# Substitutions in a nanobody against a cyanobacterial endonuclease domain-containing protein

The starting design is a nanobody modelled against an endonuclease domain-containing protein from Cyanobacteriota. All structures are predicted, and every effect on binding is judged from those models rather than measured.

Target sequence: MTDLDLSLLSGRNRRIPEILLQRARELRLRQTTAECILWECLRSRRLHGFKFRRQHNIGRFIADFYCHEAKLVIELDGLVHKRQPEKDAERDAWMQACGLKVLRFENRRVFDDIEEVLEDIGRCLPG

Starting nanobody: DVQLQASGGGSVQAGGSLRLSCVASQNISDAQFIGWYRQVPGSQRERVALILLDLLIYAGSVEGRFTISRDNAKNSIYLQMNNLKPEDSAVYYCRAFKGYFYWGQGTQVTVSS

Computed backbone of the complex, before any changes:
């Protein structure tokens, strides 16, 4: 159900099957939970003693997570936002030109592969 | 820093039950996740069950048969394994993440048909 468009709930479809509405809620909750889960793993210097910040301004962009010591940006991509690869590529190129490393993970990997996600992040940290 | 000791393995006939235990050397109530993994010789370790914060995540092959739990007062993690099948035979390992990853020593589970 990657095509589910929540704008259909705005009155243009007077009746939406309950199963589709439940799936829309589940997808939204899973995306929010993924960000919260990863933050709980990173906050308070929990990953290798490094300080991460959440929702950090970098120029005109906001990074989902940022570690200044490592110049590392972490981005979680939800299903809704995955459809703009050209804008993501321009954002990543600008950040790389500024000397930042960018790691990008799909939200589902936080649930399916959290071990590898944390290992990948750890490999980008100094030391 | 964190030491994990797994126990409770053994031999059972198909359809039987076992309860694995993993005791931590220090308080793990604040661990970001804890889980059970298993390995058959010649294969990579696979995730069996995970407590990720308050979420319980199971491999499809064990869902409905296995239950992961924790008892923070005893610094312990459990895996209740019901309706065991021969394909569940493996060495079972516990793992915790508390700033770093820690593995327990394995405990053998053997299920005979």
């Amino acid at each position: 159900m990657t095509d589910l468009d929540l704008s259909l709930l705005s009155g243009r479809n007077r009746r939406i099957p309950e199963i589709l509405l439940q799936r829309a809620r589940e997808l939204r909750l899973r995306q929010t939970t993924a960000e919260c889960i990863l933050w709980e793993c990173l906050r308070s210097r929990r990953l290798h003693g490094f300080k991460f910040r959440r929702q950090h301004n970098i120029g005109r962009f906001i990074a989902d997570f940022y570690c200044h010591e490592a110049k590392l940006v972490i981005e979680l991509d939800g299903l809704v936002h995955k459809r703009q690869p050209e804008k993501d590529a321009e954002r990543d190129a600008w950040m790389q030109a500024c000397g930042l490393k960018v790691l990008r993970f799909e939200n589902r990997r936080v649930f399916d592969d959290i071990e590898e996600v944390l290992e990948d992040i750890g490999r980008c940290l100094p030391g | 820093d964190v030491q994990l000791q797994a126990s409770g393995g053994g031999s059972v006939q198909a359809g039987g039950s076992l309860r694995l235990s993993c005791v931590a050397s220090q308080n793990i109530s604040d661990a970001q996740f804890i889980g059970w993994y298993r390995q058959v010789p010649g294969s990579q370790r696979e995730r069996v069950a995970l407590i990720l914060l308050d979420l319980l995540i199971y491999a499809g092959s064990v869902e409905g048969r296995f239950t992961i739990s924790r008892d923070n007062a005893k610094n312990s993690i459990y895996l209740q394994m019901n309706n065991l099948k021969p394909e569940d035979s493996a060495v079972y390992y516990c793992r915790a993440f508390k700033g770093y990853f820690y593995w327990g020593q394995g405990t053998q589970v053997t299920v005979s048909s």

Residues are numbered sequentially along each chain, without an antibody numbering scheme.

The nanobody sits on a helical, partly hydrophobic patch. In CDR1, Q32 touches target C41, and F33 lies against target I114 and E115. The CDR2 leucines L52, L53 and L55 together cover target I37, E40, F111 and I114. In CDR3, F97 meets target C41, L47 and L118, Y100 rests on target H48, and F101 spans target E115, L118 and E119.

Polar contacts accompany this packing. Framework Y37 and R47 both engage target E115, R47 also hydrogen-bonds to the backbone of target F111 and D112, and CDR3 R95 forms a salt bridge with target E119. This design is the initial running best, and each mutant is built on and compared with the running best.

## F33Y+F101Y

For the F33Y+F101Y mutant, the predicted strength of binding shrinks. Both phenylalanines lie against target E115, with F33 also touching target I114 and F101 reaching target L118 and E119. Each gains a hydroxyl that may be hard to accommodate, but the mutant cannot be placed reliably, so its contacts are unknown.

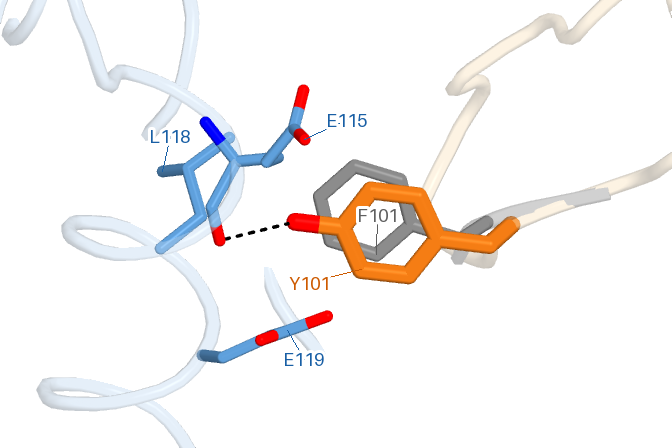
F101Y beside target E115, L118 and E119, with the old side chain gray, the new one orange and target residues blue. Throughout, dashed lines are the polar contacts of just the one model drawn; some don't hold up in repeat predictions, and the text doesn't count them.

## Y100F+F101Y

Following Y100F+F101Y, predicted binding to the target is reduced. The CDR3 ring over target H48 loses its hydroxyl, while its neighbor over target L118 gains one. Conservative as both substitutions are, the modelled arrangement becomes uncertain, and their effects cannot be separated.

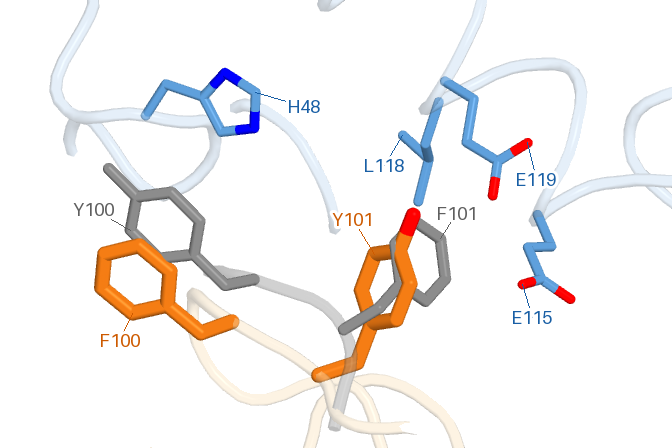
Y100F and F101Y with target H48, E115, L118 and E119.

## F33Y+L55Y

All told, the F33Y+L55Y mutant is expected to bind the target more weakly. Binder L55 makes a nonpolar contact with target F111, and F33 makes one with target I114. Tyrosine adds bulk and polarity at both sites, which might disturb the fit, although no dependable pose is available to show this.

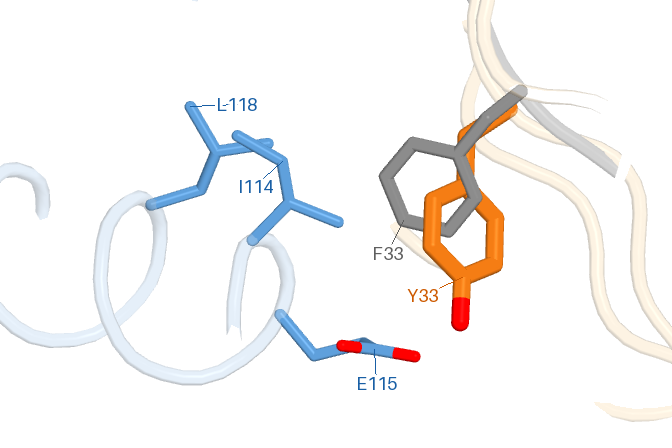
F33Y near target I114, E115 and L118, with the mutant laid onto the earlier design's pose.

## L55N+G99D

For L55N+G99D, computed binding strength falls. Asparagine is a polar replacement for the leucine against target F111. Aspartate adds charge and restricts the backbone at CDR3 G99, which only grazes target R46, L47 and H48. The nearby arginine might suggest a salt bridge, but the model is too uncertain to establish one.

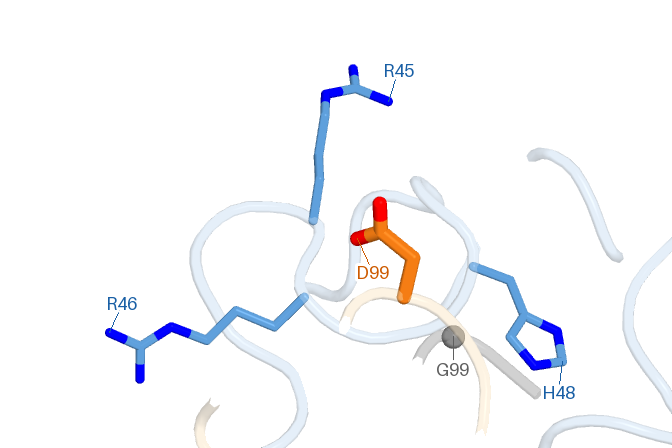
G99D with target R45, R46 and H48.

## L53Y+R95N

Following L53Y+R95N, modelled binding is weakened. Tyrosine enlarges the side chain against target I37 and E40, and the short, neutral asparagine cannot reproduce the salt bridge from R95 to target E119. Losing that charge pair is a plausible cost, though the pose is unresolved and either substitution could be responsible.

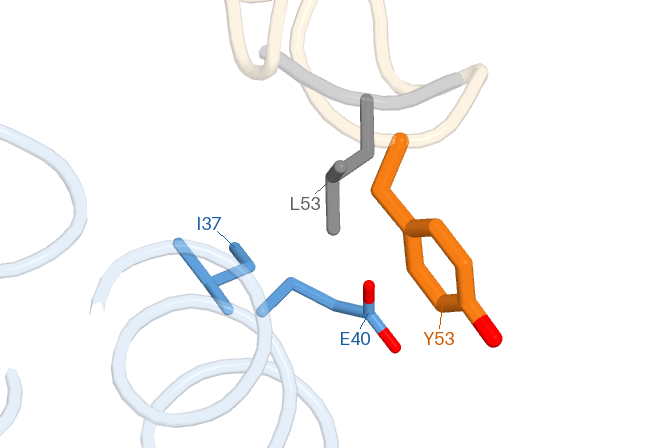
L53Y with target I37 and E40.

## G99N+Y100P

Overall, the G99N+Y100P mutant is predicted to bind less tightly. Proline removes the aromatic ring resting on target H48, and both substitutions narrow the backbone conformations open to CDR3. The loop may no longer suit target R46 to H48, but no trustworthy placement emerges.

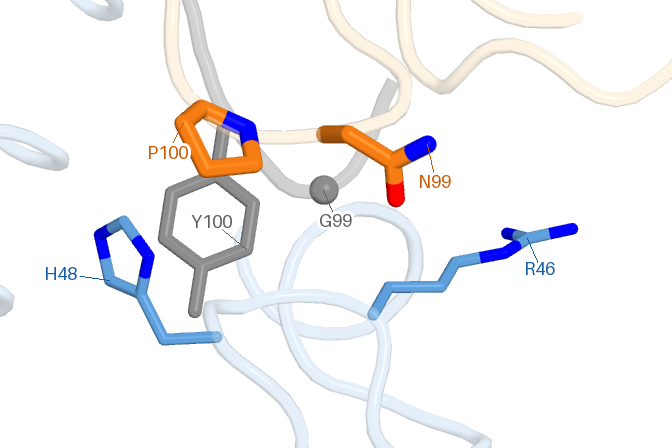
G99N and Y100P with target R46 and H48.

## L55I+F97R

For the L55I+F97R mutant, predicted binding strength drops sharply. Isoleucine changes the branching of the side chain against target F111. Arginine brings a charge to the position that meets hydrophobic target C41, L47 and L118, close to positive target R46. That seems the likelier problem, but it is not tested alone and the new contacts cannot be read reliably.

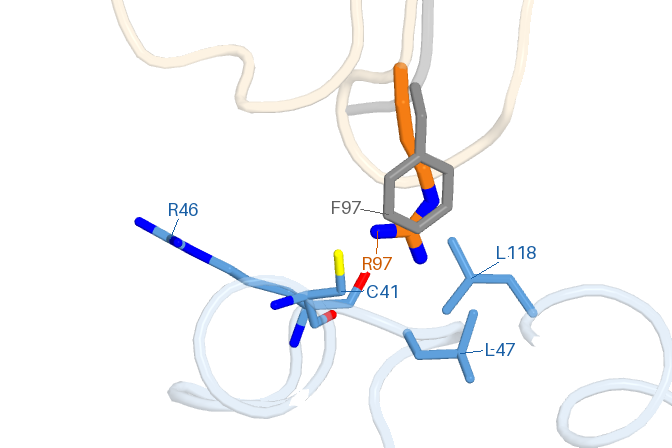
F97R near target C41, R46, L47 and L118, with the mutant laid onto the earlier design's pose.

## I57K

Following I57K, predicted binding is essentially unaltered. CDR2 I57 only brushes target F111, whereas lysine forms a salt bridge with target D112. Meanwhile, binder F33 loses its contact with target I114, and binder R47 loses its hydrogen bond to the target F111 backbone. The gain and losses appear to cancel, and the starting design remains the running best.

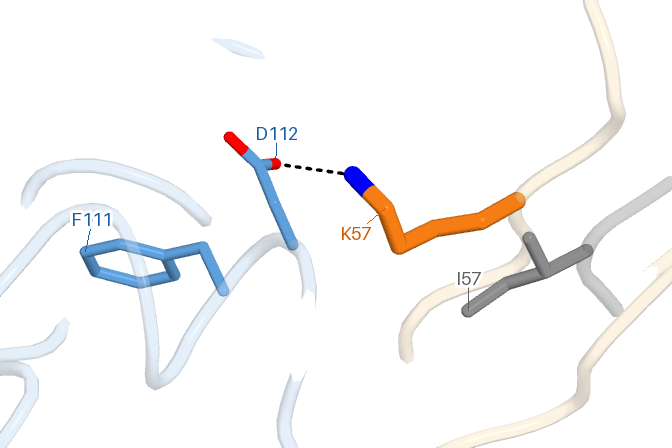
I57K with target F111 and D112.

## F97L+G99E

All told, F97L+G99E is expected to bind the target more weakly. Leucine stays hydrophobic but offers less surface than F97 to target C41, L47 and L118. Glutamate replaces the flexible glycine near target R46. Either could be unfavorable, and the mutant yields no well-defined complex to decide between them.

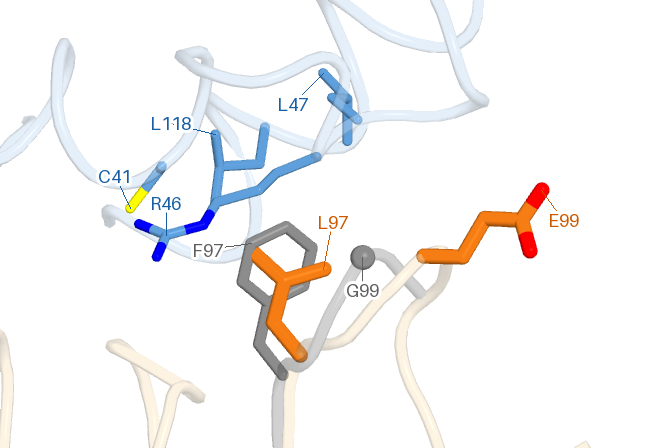
F97L and G99E with target C41, R46, L47 and L118.

## F101Y

For F101Y alone, the computed strength of binding shrinks. One added hydroxyl, on the ring spanning target E115, L118 and E119, is enough to make the pose doubtful. This site probably prefers a wholly nonpolar ring. The substitution could account for the decline in both earlier pairs containing it, without clearing its partners.

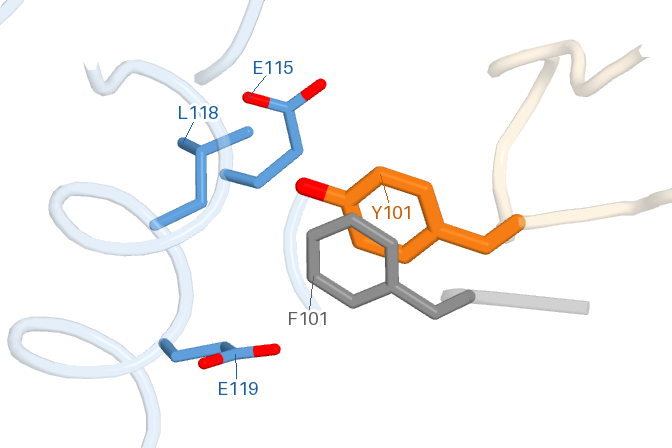
F101Y with target E115, L118 and E119.

## L52G+L53A

Following L52G+L53A, modelled binding to the target is reduced. L52 bridges target I37 and I114, while L53 touches target I37 and E40. Glycine and alanine strip away most of this CDR2 surface, presumably leaving the hydrophobic patch poorly covered. The mutant has no convincing docked position.

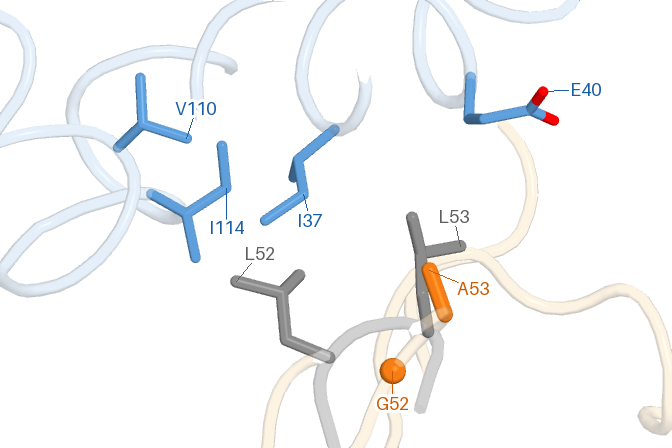
L52G and L53A near target I37, E40, V110 and I114, with the mutant laid onto the earlier design's pose.

## Y100P

Taken as a whole, the Y100P mutant is predicted to bind more weakly. Proline is thus unfavorable even with G99 intact. With the pose uncertain, the cause could be the missing ring against target H48, the constrained CDR3 backbone, or both.

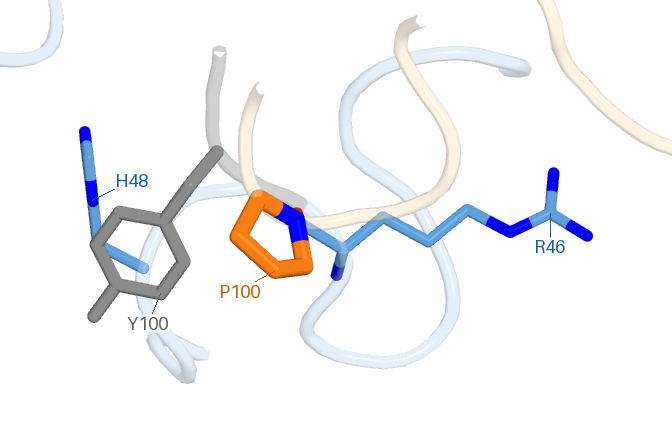
Y100P with target R46 and H48.

## L52V+F97Y

For L52V+F97Y, expected binding strength falls steeply. Valine shortens the reach toward target I37 and I114, while tyrosine brings a hydroxyl to the site formed by target C41, L47 and L118. Looser packing and a poorly satisfied polar group are both possible explanations, but no credible pose confirms either.

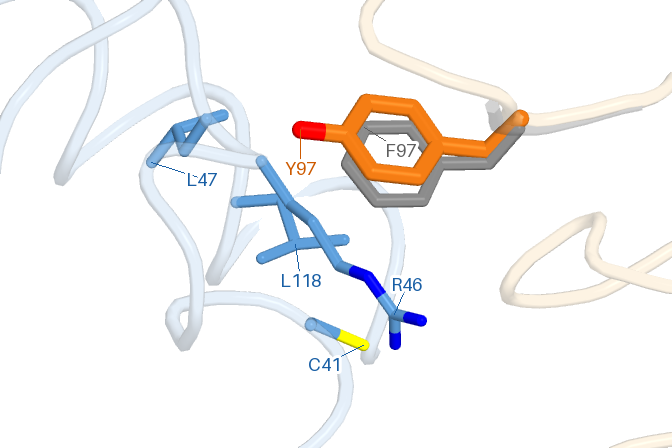
F97Y near target C41, R46, L47 and L118, with the mutant laid onto the earlier design's pose.

## F33I+F97W

Following F33I+F97W, predicted binding is greatly enhanced. I33 keeps the contact with target I114 but no longer lies against target E115. W97 retains target C41 and L118, though in this model it loses L47.

The gain therefore does not come from reaching more residues. A broad, largely nonpolar indole may fill its site better, and a smaller residue at 33 may ease the fit beside the charged E115. Neither substitution is isolated, so the credit belongs to the pair, which is carried forward as the new running best.

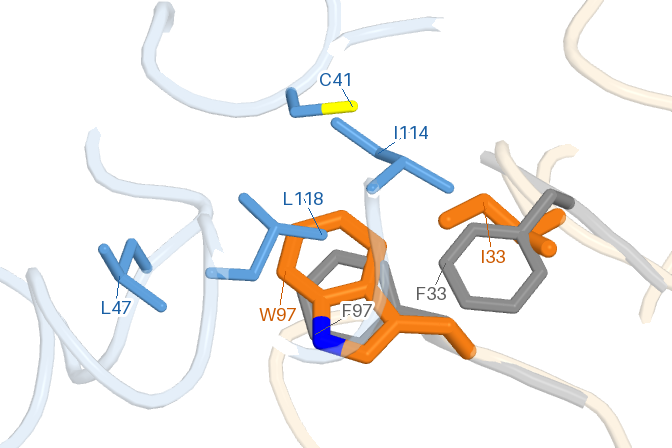
F33I and F97W with target C41, L47, I114 and L118, with the old binder laid onto the new pose.

## L53I+F101L

All told, the L53I+F101L mutant binds more weakly in the prediction. I53 keeps target E40 but loses target I37. L101 gives up target L118 and only skims E115 and E119. The salt bridges from binder R47 to target E115 and from binder R95 to target E119 also disappear, suggesting that the original packing helps hold these charge pairs in place.

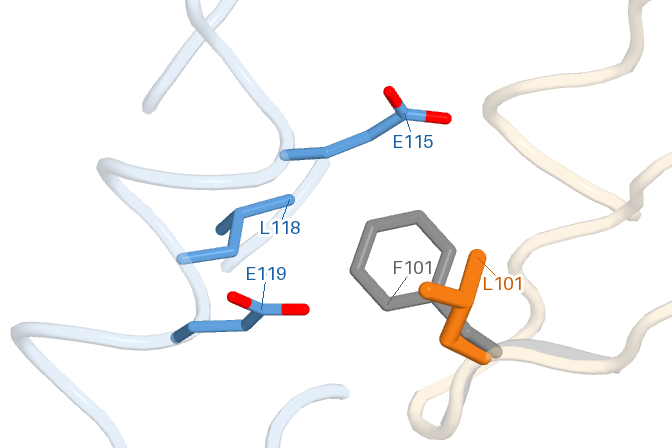
F101L with target E115, L118 and E119.

## Q32R

For the Q32R mutant, the predicted strength of binding grows. In the running best, Q32 touches target C41 and R46. Arginine gives up C41, stays against R46 and forms a salt bridge with target E40. It also approaches the like charges of target R43 and R46, but the new attraction appears to outweigh that repulsion. Q32R joins the running best.

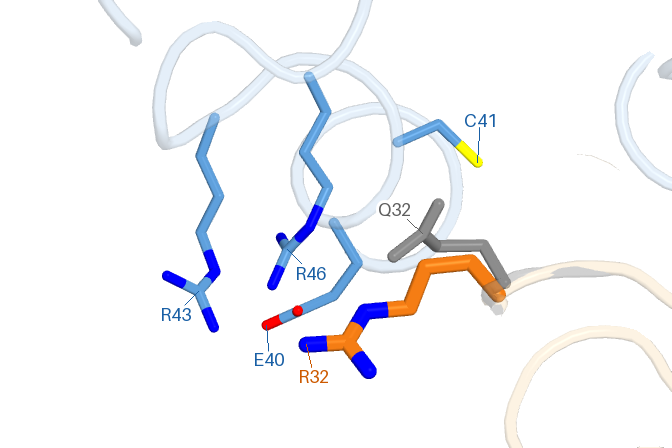
Q32R with target E40, C41, R43 and R46.

## L52F

Following L52F, computed binding is greatly reduced. Phenylalanine keeps the leucine's contacts with target I37 and I114 and adds target C41. Binder I33 and R95 also gain contacts with target E115, the latter a salt bridge.

However, binder L55 leaves target F111, and binder R47 loses its hydrogen bond to that residue's backbone. The larger ring probably shifts the nanobody away from F111, at a cost the added contacts do not repay.

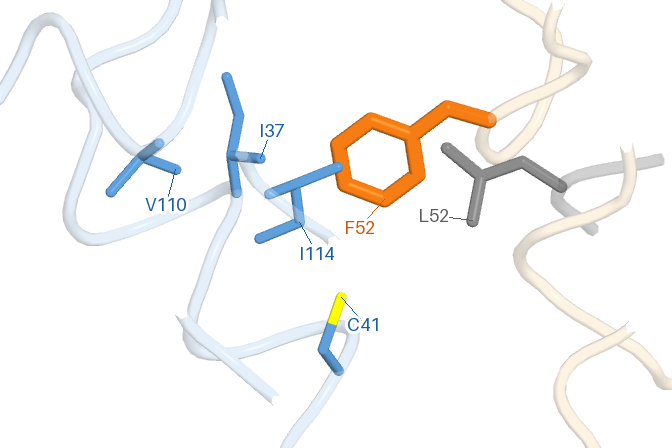
L52F with target I37, C41, V110 and I114.

## L50I+K98F

Overall, the L50I+K98F mutant is expected to bind the target more strongly. CDR2 position 50 only grazes target I114 and E115 before and after, and CDR3 position 98 makes no consistent target contact as either residue. Binder R32 even loses its salt bridge with target E40. The contacts do not explain the gain, which may involve loop shape or the removed positive charge. Both substitutions enter the running best.

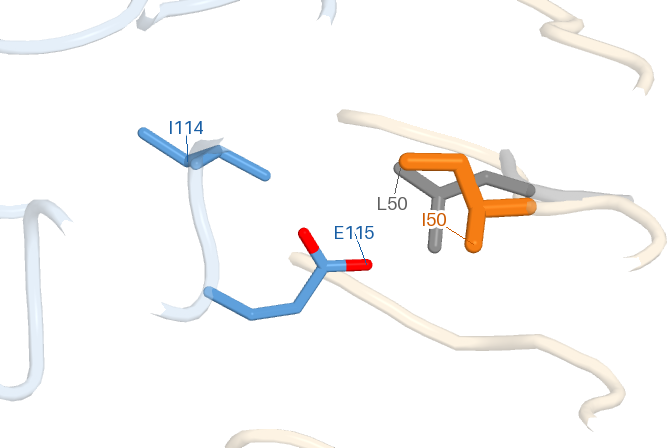
L50I with target I114 and E115.

## G99Q

For G99Q, modelled binding strength shrinks. Where glycine hardly meets target R46, L47 and H48, glutamine lies against R46, hydrogen-bonds to the target R45 backbone and makes a backbone-to-backbone hydrogen bond with H48. These additions do not account for the decline. Every mutant replacing G99 fares worse, which suggests that the loop needs glycine's conformational freedom, although only this one isolates the position.

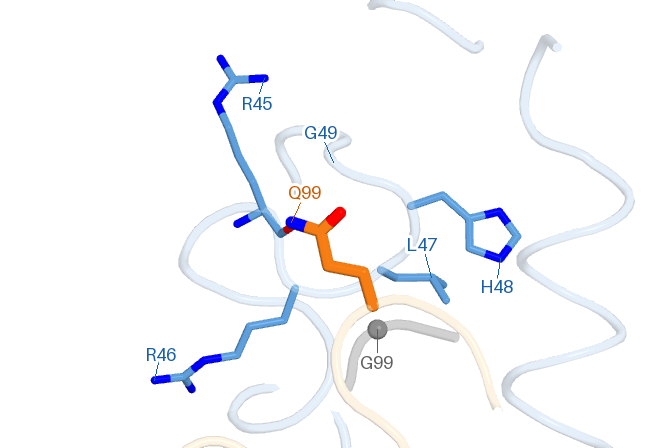
G99Q with target R45, R46, L47, H48 and G49.

## The best design and what the target favors

The best design overall carries Q32R+F33I+L50I+F97W+K98F. Its interface is modelled with confidence, and its predicted binding is far stronger than that of the start.

Final nanobody: DVQLQASGGGSVQAGGSLRLSCVASQNISDARIIGWYRQVPGSQRERVAIILLDLLIYAGSVEGRFTISRDNAKNSIYLQMNNLKPEDSAVYYCRAWFGYFYWGQGTQVTVSS

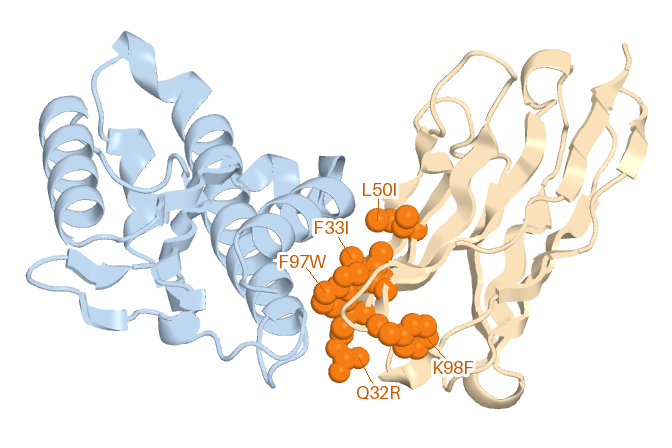
The whole final complex, with the target pale blue, the binder pale orange and side chains that differ from the start as orange spheres.

The predictions favor closely fitted nonpolar side chains over the target's hydrophobic patch. Binder W97, gained together with I33, covers target C41, R46, L47 and L118 in the final model, while I33 meets target I114. Leucine suits position 52 between target I37 and I114, supported by L53 on target I37 and by L55 and I57 on target F111. Phenylalanine is preferred at 101 over target L118, and tyrosine at 100 against target H48.

The favored polar contacts run from binder Y37 and R47 to target E115, from R47 to the target F111 and D112 backbone, and from R95 to target E119. Arginine is favored over glutamine at 32, beside target R46, although its bridge to target E40 does not persist.

The predictions argue against phenylalanine at 52, tyrosine at 101, proline at 100 and replacing G99. Evidence from paired substitutions also discourages trimming the CDR2 leucines or placing arginine, leucine or tyrosine at 97. New contacts do not ensure stronger predicted binding, especially when they come at the expense of those around target F111.